# Substitutions in an antibody Fv modelled against a FeoC domain protein

The target was the transcriptional regulator HTH-type FeoC domain-containing protein from an unclassified Agarivorans.

Target sequence: MILQALKEYIEANPGVMLSQLANHFSLSDDAALAMLQPWVKRHRLRLVKLGSCSGGCGCGVSEEQWQLYWQNESQIGVTC

Starting Fv, with heavy (H:) and light (L:) chains each numbered sequentially: VH: EVQLVESGGGLVQPGGSLRLSCAASGFTFNDYLMHWVRQAPGKGLEWVASIFIKMGNTYYADSVKGRFTISADTSKNTAYLQMNSLRAEDTAVYYCARSPVYDDSDYRWYWGQGTLVTVSS VL: DIQMTQSPSSLSASVGDRVTITCRASQSIGDYVAWYQQKPGKAPKLLIYSASSLESGVPSRFSGSRSGTDFTLTISSLQPEDFATYYCQQYYRIPTTFGQGTKVEIK

Folding the sequences together gives this model.
Amino acid sequence: MILQALKEYIEANPGVMLSQLANHFSLSDDAALAMLQPWVKRHRLRLVKLGSCSGGCGCGVSEEQWQLYWQNESQIGVTC
Amino acid sequence: EVQLVESGGGLVQPGGSLRLSCAASGFTFNDYLMHWVRQAPGKGLEWVASIFIKMGNTYYADSVKGRFTISADTSKNTAYLQMNSLRAEDTAVYYCARSPVYDDSDYRWYWGQGTLVTVSS
Amino acid sequence: DIQMTQSPSSLSASVGDRVTITCRASQSIGDYVAWYQQKPGKAPKLLIYSASSLESGVPSRFSGSRSGTDFTLTISSLQPEDFATYYCQQYYRIPTTFGQGTKVEIK
């Protein structure tokens, strides 16, 4: 049930941030990501990491920013 | 077969404590949300608490926050509701329920038969 | 929190009548609605899930539908065993919420 609702939301909102999805369903980011794992494993959900820093420049080291894309059966995407 | 059996209900004085148990069988316990829902005599259904067992995230109704704690023991396939600082308005039949997270072919909530908690002097 | 407004609070009907009970969600929730029947002293019994899907073993006189945020339970031909209280539930997001119930009395 939750897995289907999450899928429907991502399909309707390509590129939605994980945090925005989680907030919509009143979930924490870690709970939402754990619930999405079957889609990730089946290559039906692509996660695109935003904003990375190399080295100790002090930018958002503890931040996780993921965009979510639903993928067609024949598509295989590479992220980060 | 999915089974949920509540236990631990009884009579308790105001300010007292009680722990309810929900013994689960017939499914992969770790893959589900577990819930407590109560029904005061002659009243409707009121959600109390939920737990996402895999991650340990918990959620509470405002009426019970700070007094009740939901937990789970995966080695025993059992969910718990620890109820502290009990009040007369907590008198109800307490049901445990299971809802799916990962199953895309079974969307149903399953319910136990309930256990009665009476808070009275 | 998503409020489920259920109406009527009670109704009386004769055996064979068509009965309609409605719930309105305070926001869009897709088809994530269930309907329950509850008889005195018993746990709620699932009738309908996903707004319109009939639970196994539930008589076909029960049906559910959605129009936007309005959800309807229909009993096409009321039977004596249908005397009960009925509840809707949204399970789109936590916390799950219930309508206040509809008591159906058979005359």
């Amino acid at each position: 049930m939750i897995l289907q609702a999450l899928k429907e939301y991502i399909e309707a909102n390509p590129g939605v941030m994980l945090s925005q999805l989680a907030n919509h369903f009143s979930l924490s980011d870690d709970a939402a990501l754990a619930m999405l794992q079957p889609w990730v494993k089946r290559h039906r959900l692509r996660l695109v990491k935003l904003g990375s820093c190399s080295g100790g420049c002090g930018c958002g080291v503890s931040e996780e920013q993921w965009q979510l894309y639903w993928q067609n059966e024949s598509q295989i995407g590479v992220t980060c | 077969e999915v089974q949920l059996v509540e236990s631990g209900g009884g009579l308790v004085q105001p300010g007292g404590s009680l722990r309810l148990s929900c013994a689960a069988s017939g499914f992969t316990f770790n893959d589900y949300l577990m819930h407590w829902v109560r029904q005061a005599p002659g009243k409707g259904l009121e959600w109390v608490a939920s737990i996402f067992i895999k991650m340990g995230n918990t959620y509470y109704a405002d009426s019970v926050k700070g007094r009740f704690t939901i937990s789970a023991d995966t080695s025993k396939n059992t969910a718990y509701l620890q109820m502290n600082s009990l009040r007369a308005e907590d008198t109800a039949v307490y049901y445990c329920a299971r809802s799916p997270v990962y199953d895309d072919s079974d969307y149903r909530w399953y319910w136990g038969q309930g256990t009665l908690v009476t808070v009275s002097s | 929190d998503i409020q489920m407004t259920q109406s009527p609070s009670s109704l009386s009907a004769s055996v064979g009548d068509r009965v309609t009970i409605t719930c309105r969600a305070s926001q869009s929730i897709g088809d994530y609605v269930a309907w329950y029947q509850q008889k005195p002293g018993k746990a709620p019994k699932l009738l309908i899930y996903s707004a319109s899907s009939l639970e196994s073993g539930v008589p076909s006189r029960f049906s559910g539908s959605r129009s936007g945020t309005d959800f309807t339970l229909t009993i096409s031909s009321l039977q004596p065993e249908d005397f009960a209280t009925y509840y809707c539930q949204q399970y789109y997001r936590i916390p799950t919420t219930f309508g206040q119930g509809t008591k159906v009395e058979i005359k």

All structures and effects on binding were predicted computationally rather than measured.

## Round 1: H:V101L/L:Y32K/L:Y92I

Predicted affinity decreased sharply with H:V101L/L:Y32K/L:Y92I. In the starting design, H:V101 lay against target M35 (target residues carry no prefix), while L:Y32 hydrogen-bonded to A5 and E8, and L:Y92 to H24. The variant could not be placed reliably on the target, and no single substitution could be blamed.

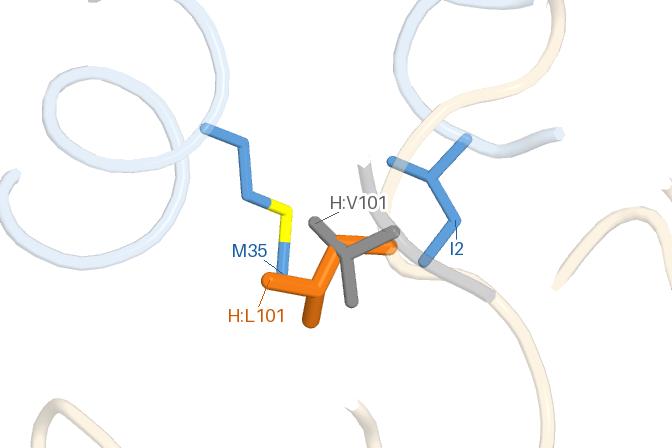
H:V101L overlaid on the earlier pose near I2 and M35, with the old side chain gray, the new one orange and target residues blue. The close-ups each come from a single predicted structure, whose polar contacts are dashed; some don't hold up in repeat predictions, and the text doesn't count them.

## Round 2: H:V101T

H:V101T scored below the starting design. In CDR-H3, valine had touched M35 and made a main-chain hydrogen bond with L3. Threonine instead bonded through its backbone to Q4, in a shifted pose that lost the H:N57 bond to S28. A hydroxyl may have been a poor match for the nonpolar M35.

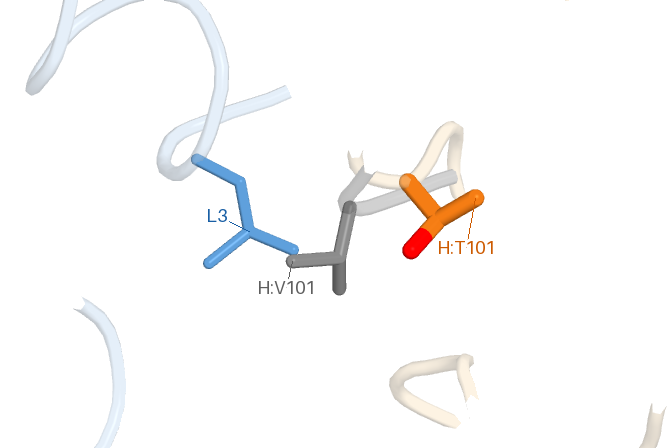
H:V101T near L3, with the old binder overlaid on the new pose.

## Round 3: L:Y32M

The L:Y32M variant was predicted to bind more weakly. The CDR-L1 tyrosine had rested against M1 and A5 and hydrogen-bonded to E8 and the A5 backbone. Methionine touched Q4 and A5 but lacked a hydroxyl, and the missing polar contacts probably mattered.

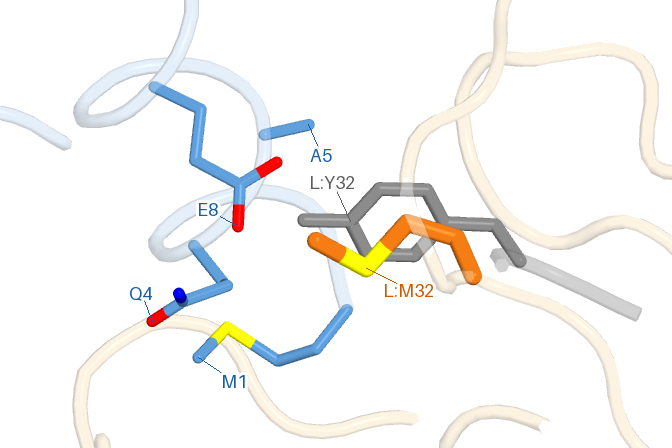
L:Y32M with M1, Q4, A5 and E8.

## Round 4: H:F52K

H:F52K scored far below the incumbent, still the starting design. The CDR-H2 phenylalanine had covered A31, A34 and M35 on a target helix, and no dependable binding mode emerged with lysine. This hydrophobic patch presumably offered little compensation for burying a charge.

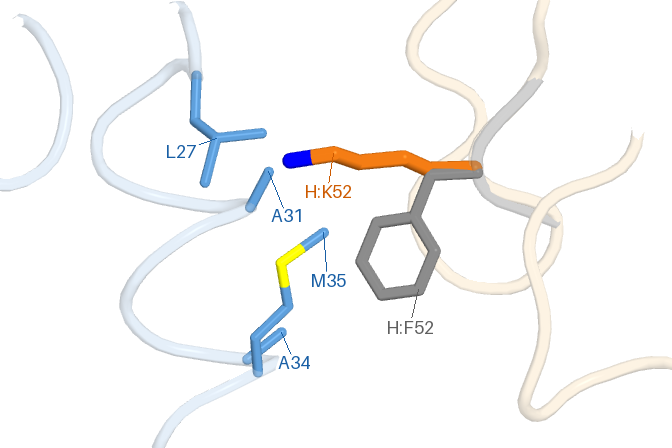
H:F52K overlaid on the earlier pose beside L27, A31, A34 and M35.

## Round 5: H:Y102L

A large decrease in predicted affinity followed H:Y102L. The CDR-H3 tyrosine had spanned A34, M35 and P38 and hydrogen-bonded to the A34 backbone. With leucine, the placement of the Fv became uncertain, suggesting that hydrophobicity could not replace a ring bearing a hydrogen-bond donor.

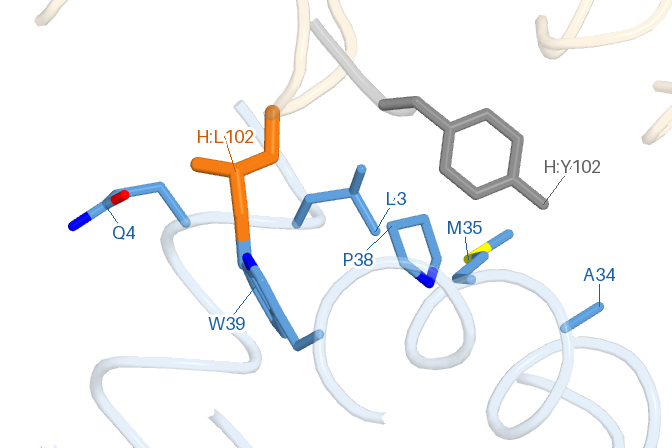
H:Y102L with target residues including A34, M35 and P38.

## Round 6: H:M55F

With H:M55F, the Fv was predicted to bind much more weakly. Methionine in CDR-H2 had contacted D30 and A34, whereas the variant yielded no trustworthy model of the complex. A rigid ring may have been too bulky against this helix.

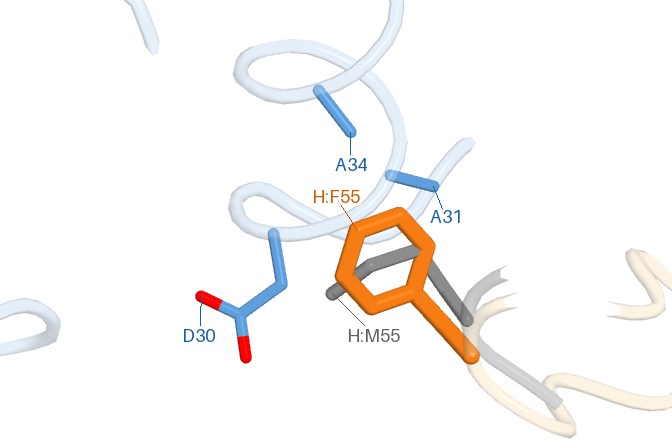
H:M55F beside D30, A31 and A34.

## Round 7: H:N57E

H:N57E increased predicted affinity and gave a new incumbent. The CDR-H2 asparagine had hydrogen-bonded to S28 in a target loop. Glutamate kept that interaction and also reached the S28 backbone, while L:Y32 gained packing against E8. The longer side chain and its carboxylate plausibly accepted hydrogen bonds from the loop more effectively.

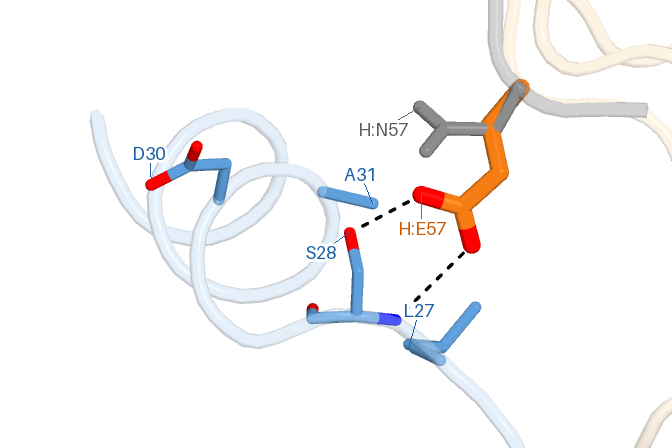
H:N57E with L27, S28, D30 and A31.

## Round 8: H:L33R

Introduced into the H:N57E design, H:L33R scored far below it. The CDR-H1 leucine had leaned on I2, and the arginine variant had no well-defined position on the target. A long, charged side chain was probably ill suited to these nonpolar surroundings.

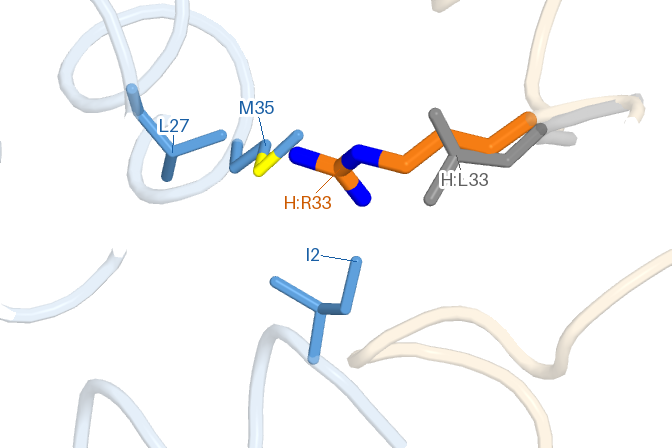
H:L33R overlaid on the earlier pose near I2, L27 and M35.

## Round 9: H:Y102W/L:P95L

The H:Y102W/L:P95L variant was predicted to bind more tightly, and both substitutions were carried forward. Tryptophan retained contact with M35 and P38, added L3, and bonded to the backbone of M35 instead of A34. Nearer the second substitution, L:I94 exchanged a bond to S26 for packing against L27. Neither residue at L:95 touched the target consistently, so any effect there was probably indirect. The separate contributions remained unresolved.

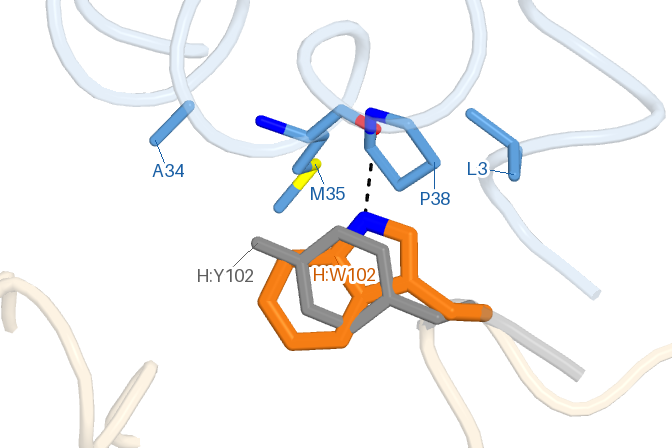
H:Y102W with L3, A34, M35 and P38.

## Round 10: H:M55I/H:E57D/L:R93T

H:M55I/H:E57D/L:R93T scored above the incumbent and replaced it. Isoleucine kept D30 and contacted A31 instead of A34. Aspartate held the S28 side chain but released its backbone, which H:Y59 now engaged. In CDR-L3, threonine stayed against F25 without arginine's bond to the H24 backbone.

Elsewhere, H:W102 gained a bond to the A34 backbone, and CDR-H3 lost contacts with L3. The shorter side chains may together have allowed a better fit, although none was tested alone.

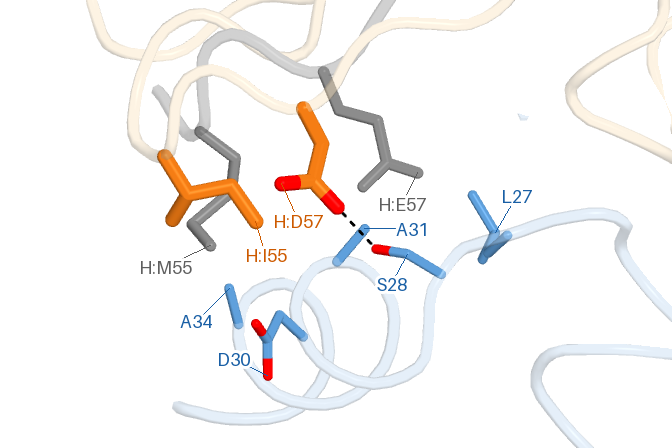
H:M55I/H:E57D with L27, S28, D30, A31 and A34.

## Round 11: H:D57N/H:Y59H

Predicted affinity decreased greatly with H:D57N/H:Y59H. Asparagine still bonded to S28 and also touched A31. Histidine remained against L27 but lost tyrosine's bond to the S28 backbone, and H:W102 lost its bond to A34. A looser hold on S28 may have contributed, but these modest changes did not explain the size of the decrease.

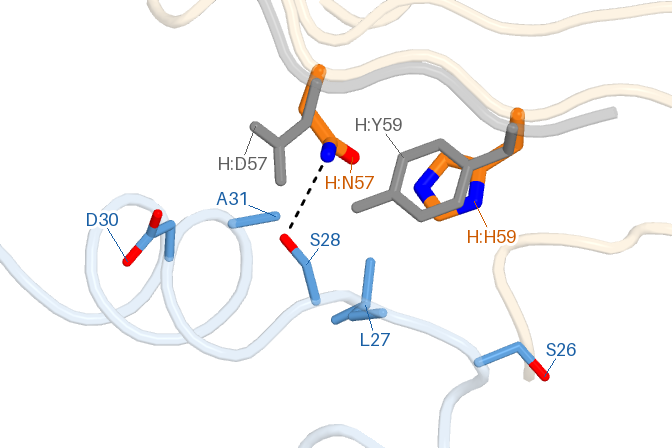
H:D57N/H:Y59H near S26, L27, S28, D30 and A31.

## Round 12: H:Y59F/H:D104N/L:I94T

The combination H:Y59F/H:D104N/L:I94T scored below the incumbent. Phenylalanine preserved the L27 contact but could not bond to S28. Threonine added bonds to the F25 and S26 backbone while giving up isoleucine's contact with L27, and H:104 only grazed L3 in either form. As in the previous round, the result was consistent with a useful H:Y59 hydroxyl, without isolating it.

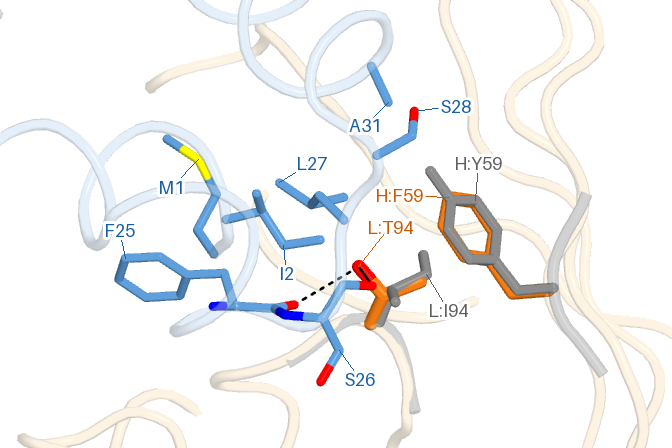
H:Y59F/L:I94T with target residues including F25, S26, L27 and S28.

## Round 13: L:Y92R/L:T93I/L:L95F

Weaker binding was predicted for L:Y92R/L:T93I/L:L95F. Arginine kept the H24 hydrogen bond and the F25 contact but lost tyrosine's packing against A5 and H24. Positions L:93 and L:95 still met F25 and S26, respectively. Reduced aromatic packing was one possible cause, and the accompanying loss of the H:Y59 bond to S28 was another.

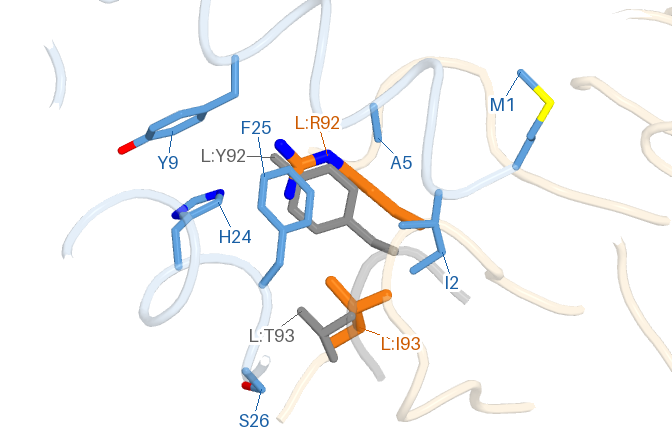
L:Y92R/L:T93I with target residues including A5, H24 and F25.

## Round 14: H:F52V

H:F52V decreased predicted affinity. Valine reached only M35, whereas phenylalanine had also covered A31 and A34, and the H:W102 bond to A34 disappeared. Together with the lysine result, this suggested that the position needed size as well as hydrophobicity.

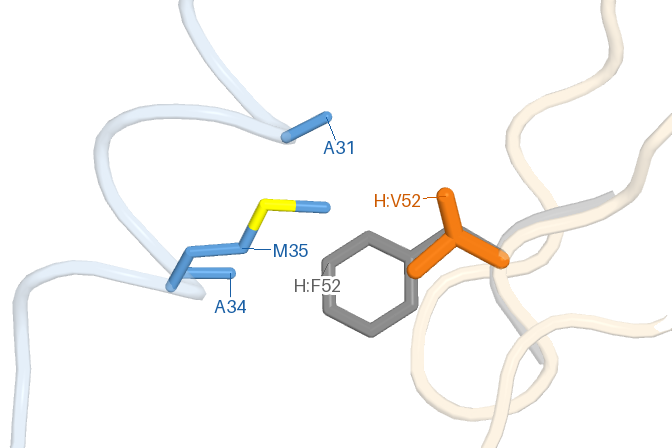
H:F52V beside A31, A34 and M35.

## Round 15: L:Y32T

The Fv carrying L:Y32T was predicted to bind more weakly. Threonine touched only M1, giving up the packing against I2 and A5 and the bonds to A5 and E8. Like methionine, it apparently could not reproduce a ring with a hydroxyl at its tip.

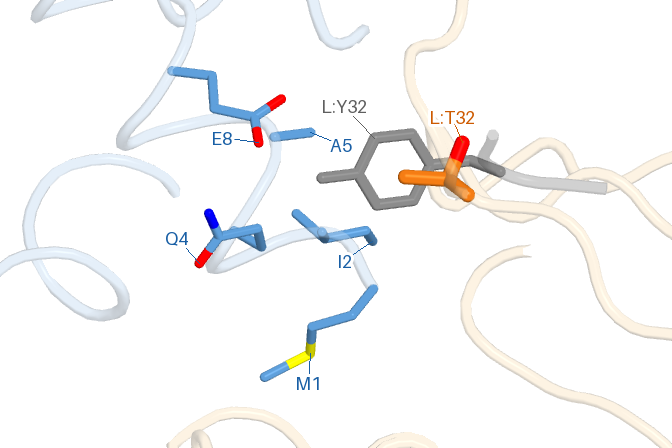
L:Y32T with M1, I2, Q4, A5 and E8.

## Round 16: L:Y32R/L:Y91E/L:L95I

L:Y32R/L:Y91E/L:L95I scored below the incumbent. Arginine lay against Q4 and A5 but, despite its charge, did not replace tyrosine's bond to E8. L:Y91 had contacted I2 and made a main-chain bond with M1, whereas glutamate only brushed them. Isoleucine largely withdrew from S26. The cost may have reflected a general loosening of light-chain contacts.

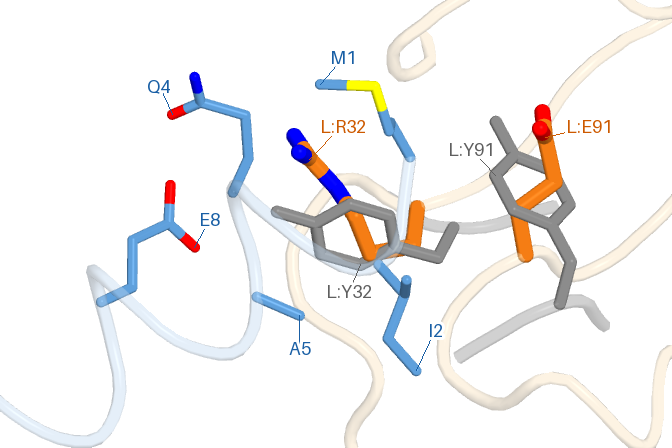
L:Y32R/L:Y91E with M1, I2, Q4, A5 and E8.

## Round 17: H:Y107G/L:Y91R

Predicted affinity was essentially unchanged by H:Y107G/L:Y91R, and the incumbent was retained. Both tyrosines had contacted I2, while their replacements scarcely reached the target. L:Y32 moved from I2 to M1 and Q4. Either this compensated, or the replaced rings had contributed little.

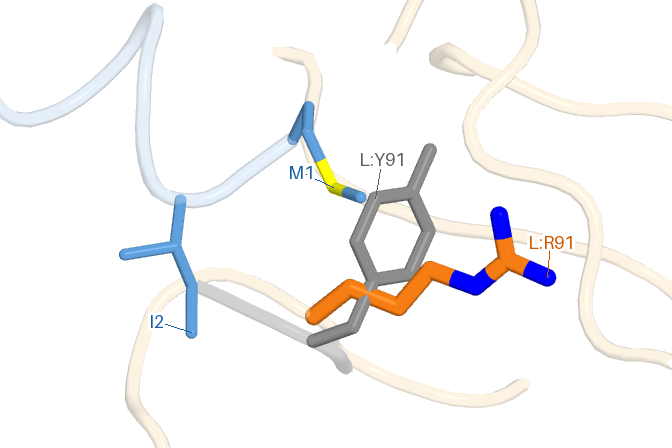
L:Y91R near M1 and I2.

## The resulting design: H:M55I/H:N57D/H:Y102W/L:R93T/L:P95L

The best design emerged in round 10, building on rounds 7 and 9. It scored far above the starting Fv, and its interface was modelled with confidence.

Final sequence: VH: EVQLVESGGGLVQPGGSLRLSCAASGFTFNDYLMHWVRQAPGKGLEWVASIFIKIGDTYYADSVKGRFTISADTSKNTAYLQMNSLRAEDTAVYYCARSPVWDDSDYRWYWGQGTLVTVSS VL: DIQMTQSPSSLSASVGDRVTITCRASQSIGDYVAWYQQKPGKAPKLLIYSASSLESGVPSRFSGSRSGTDFTLTISSLQPEDFATYYCQQYYTILTTFGQGTKVEIK

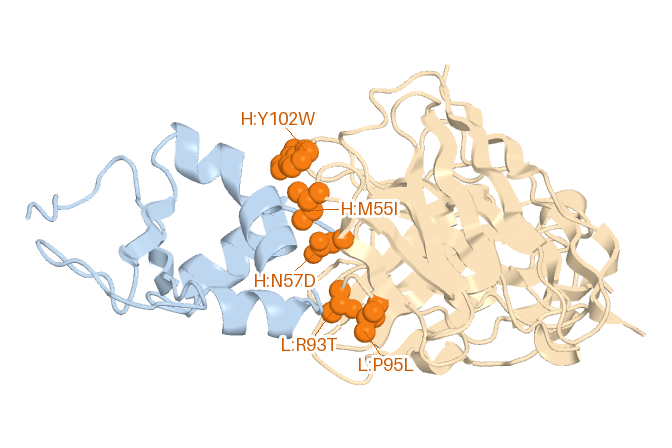
The final complex, with the target pale blue, the binder pale orange and side chains that differ from the start as orange spheres.

Against the target helix bearing A31, A34, M35 and P38, the predictions favored hydrophobic coverage: phenylalanine at H:52, nonpolar side chains at H:33 and H:101, and an aliphatic residue at H:55. Position H:102 appeared to need an aromatic hydrogen-bond donor, supplied by tryptophan in the best design.

At the S26 to S28 loop, they favored a carboxylate at H:57 and, on evidence from combined substitutions, tyrosine at H:59 and isoleucine at L:94. Tyrosine was preferred at L:32, where it engaged A5 and E8, and probably at L:92, against H24 and F25. H:Y107 and L:Y91 appeared more dispensable.

The predictions argued against positive charge at H:33 or H:52, a bulky ring at H:55, added polarity at H:101, and removal of the aromatic side chains at H:52, H:102 or L:32.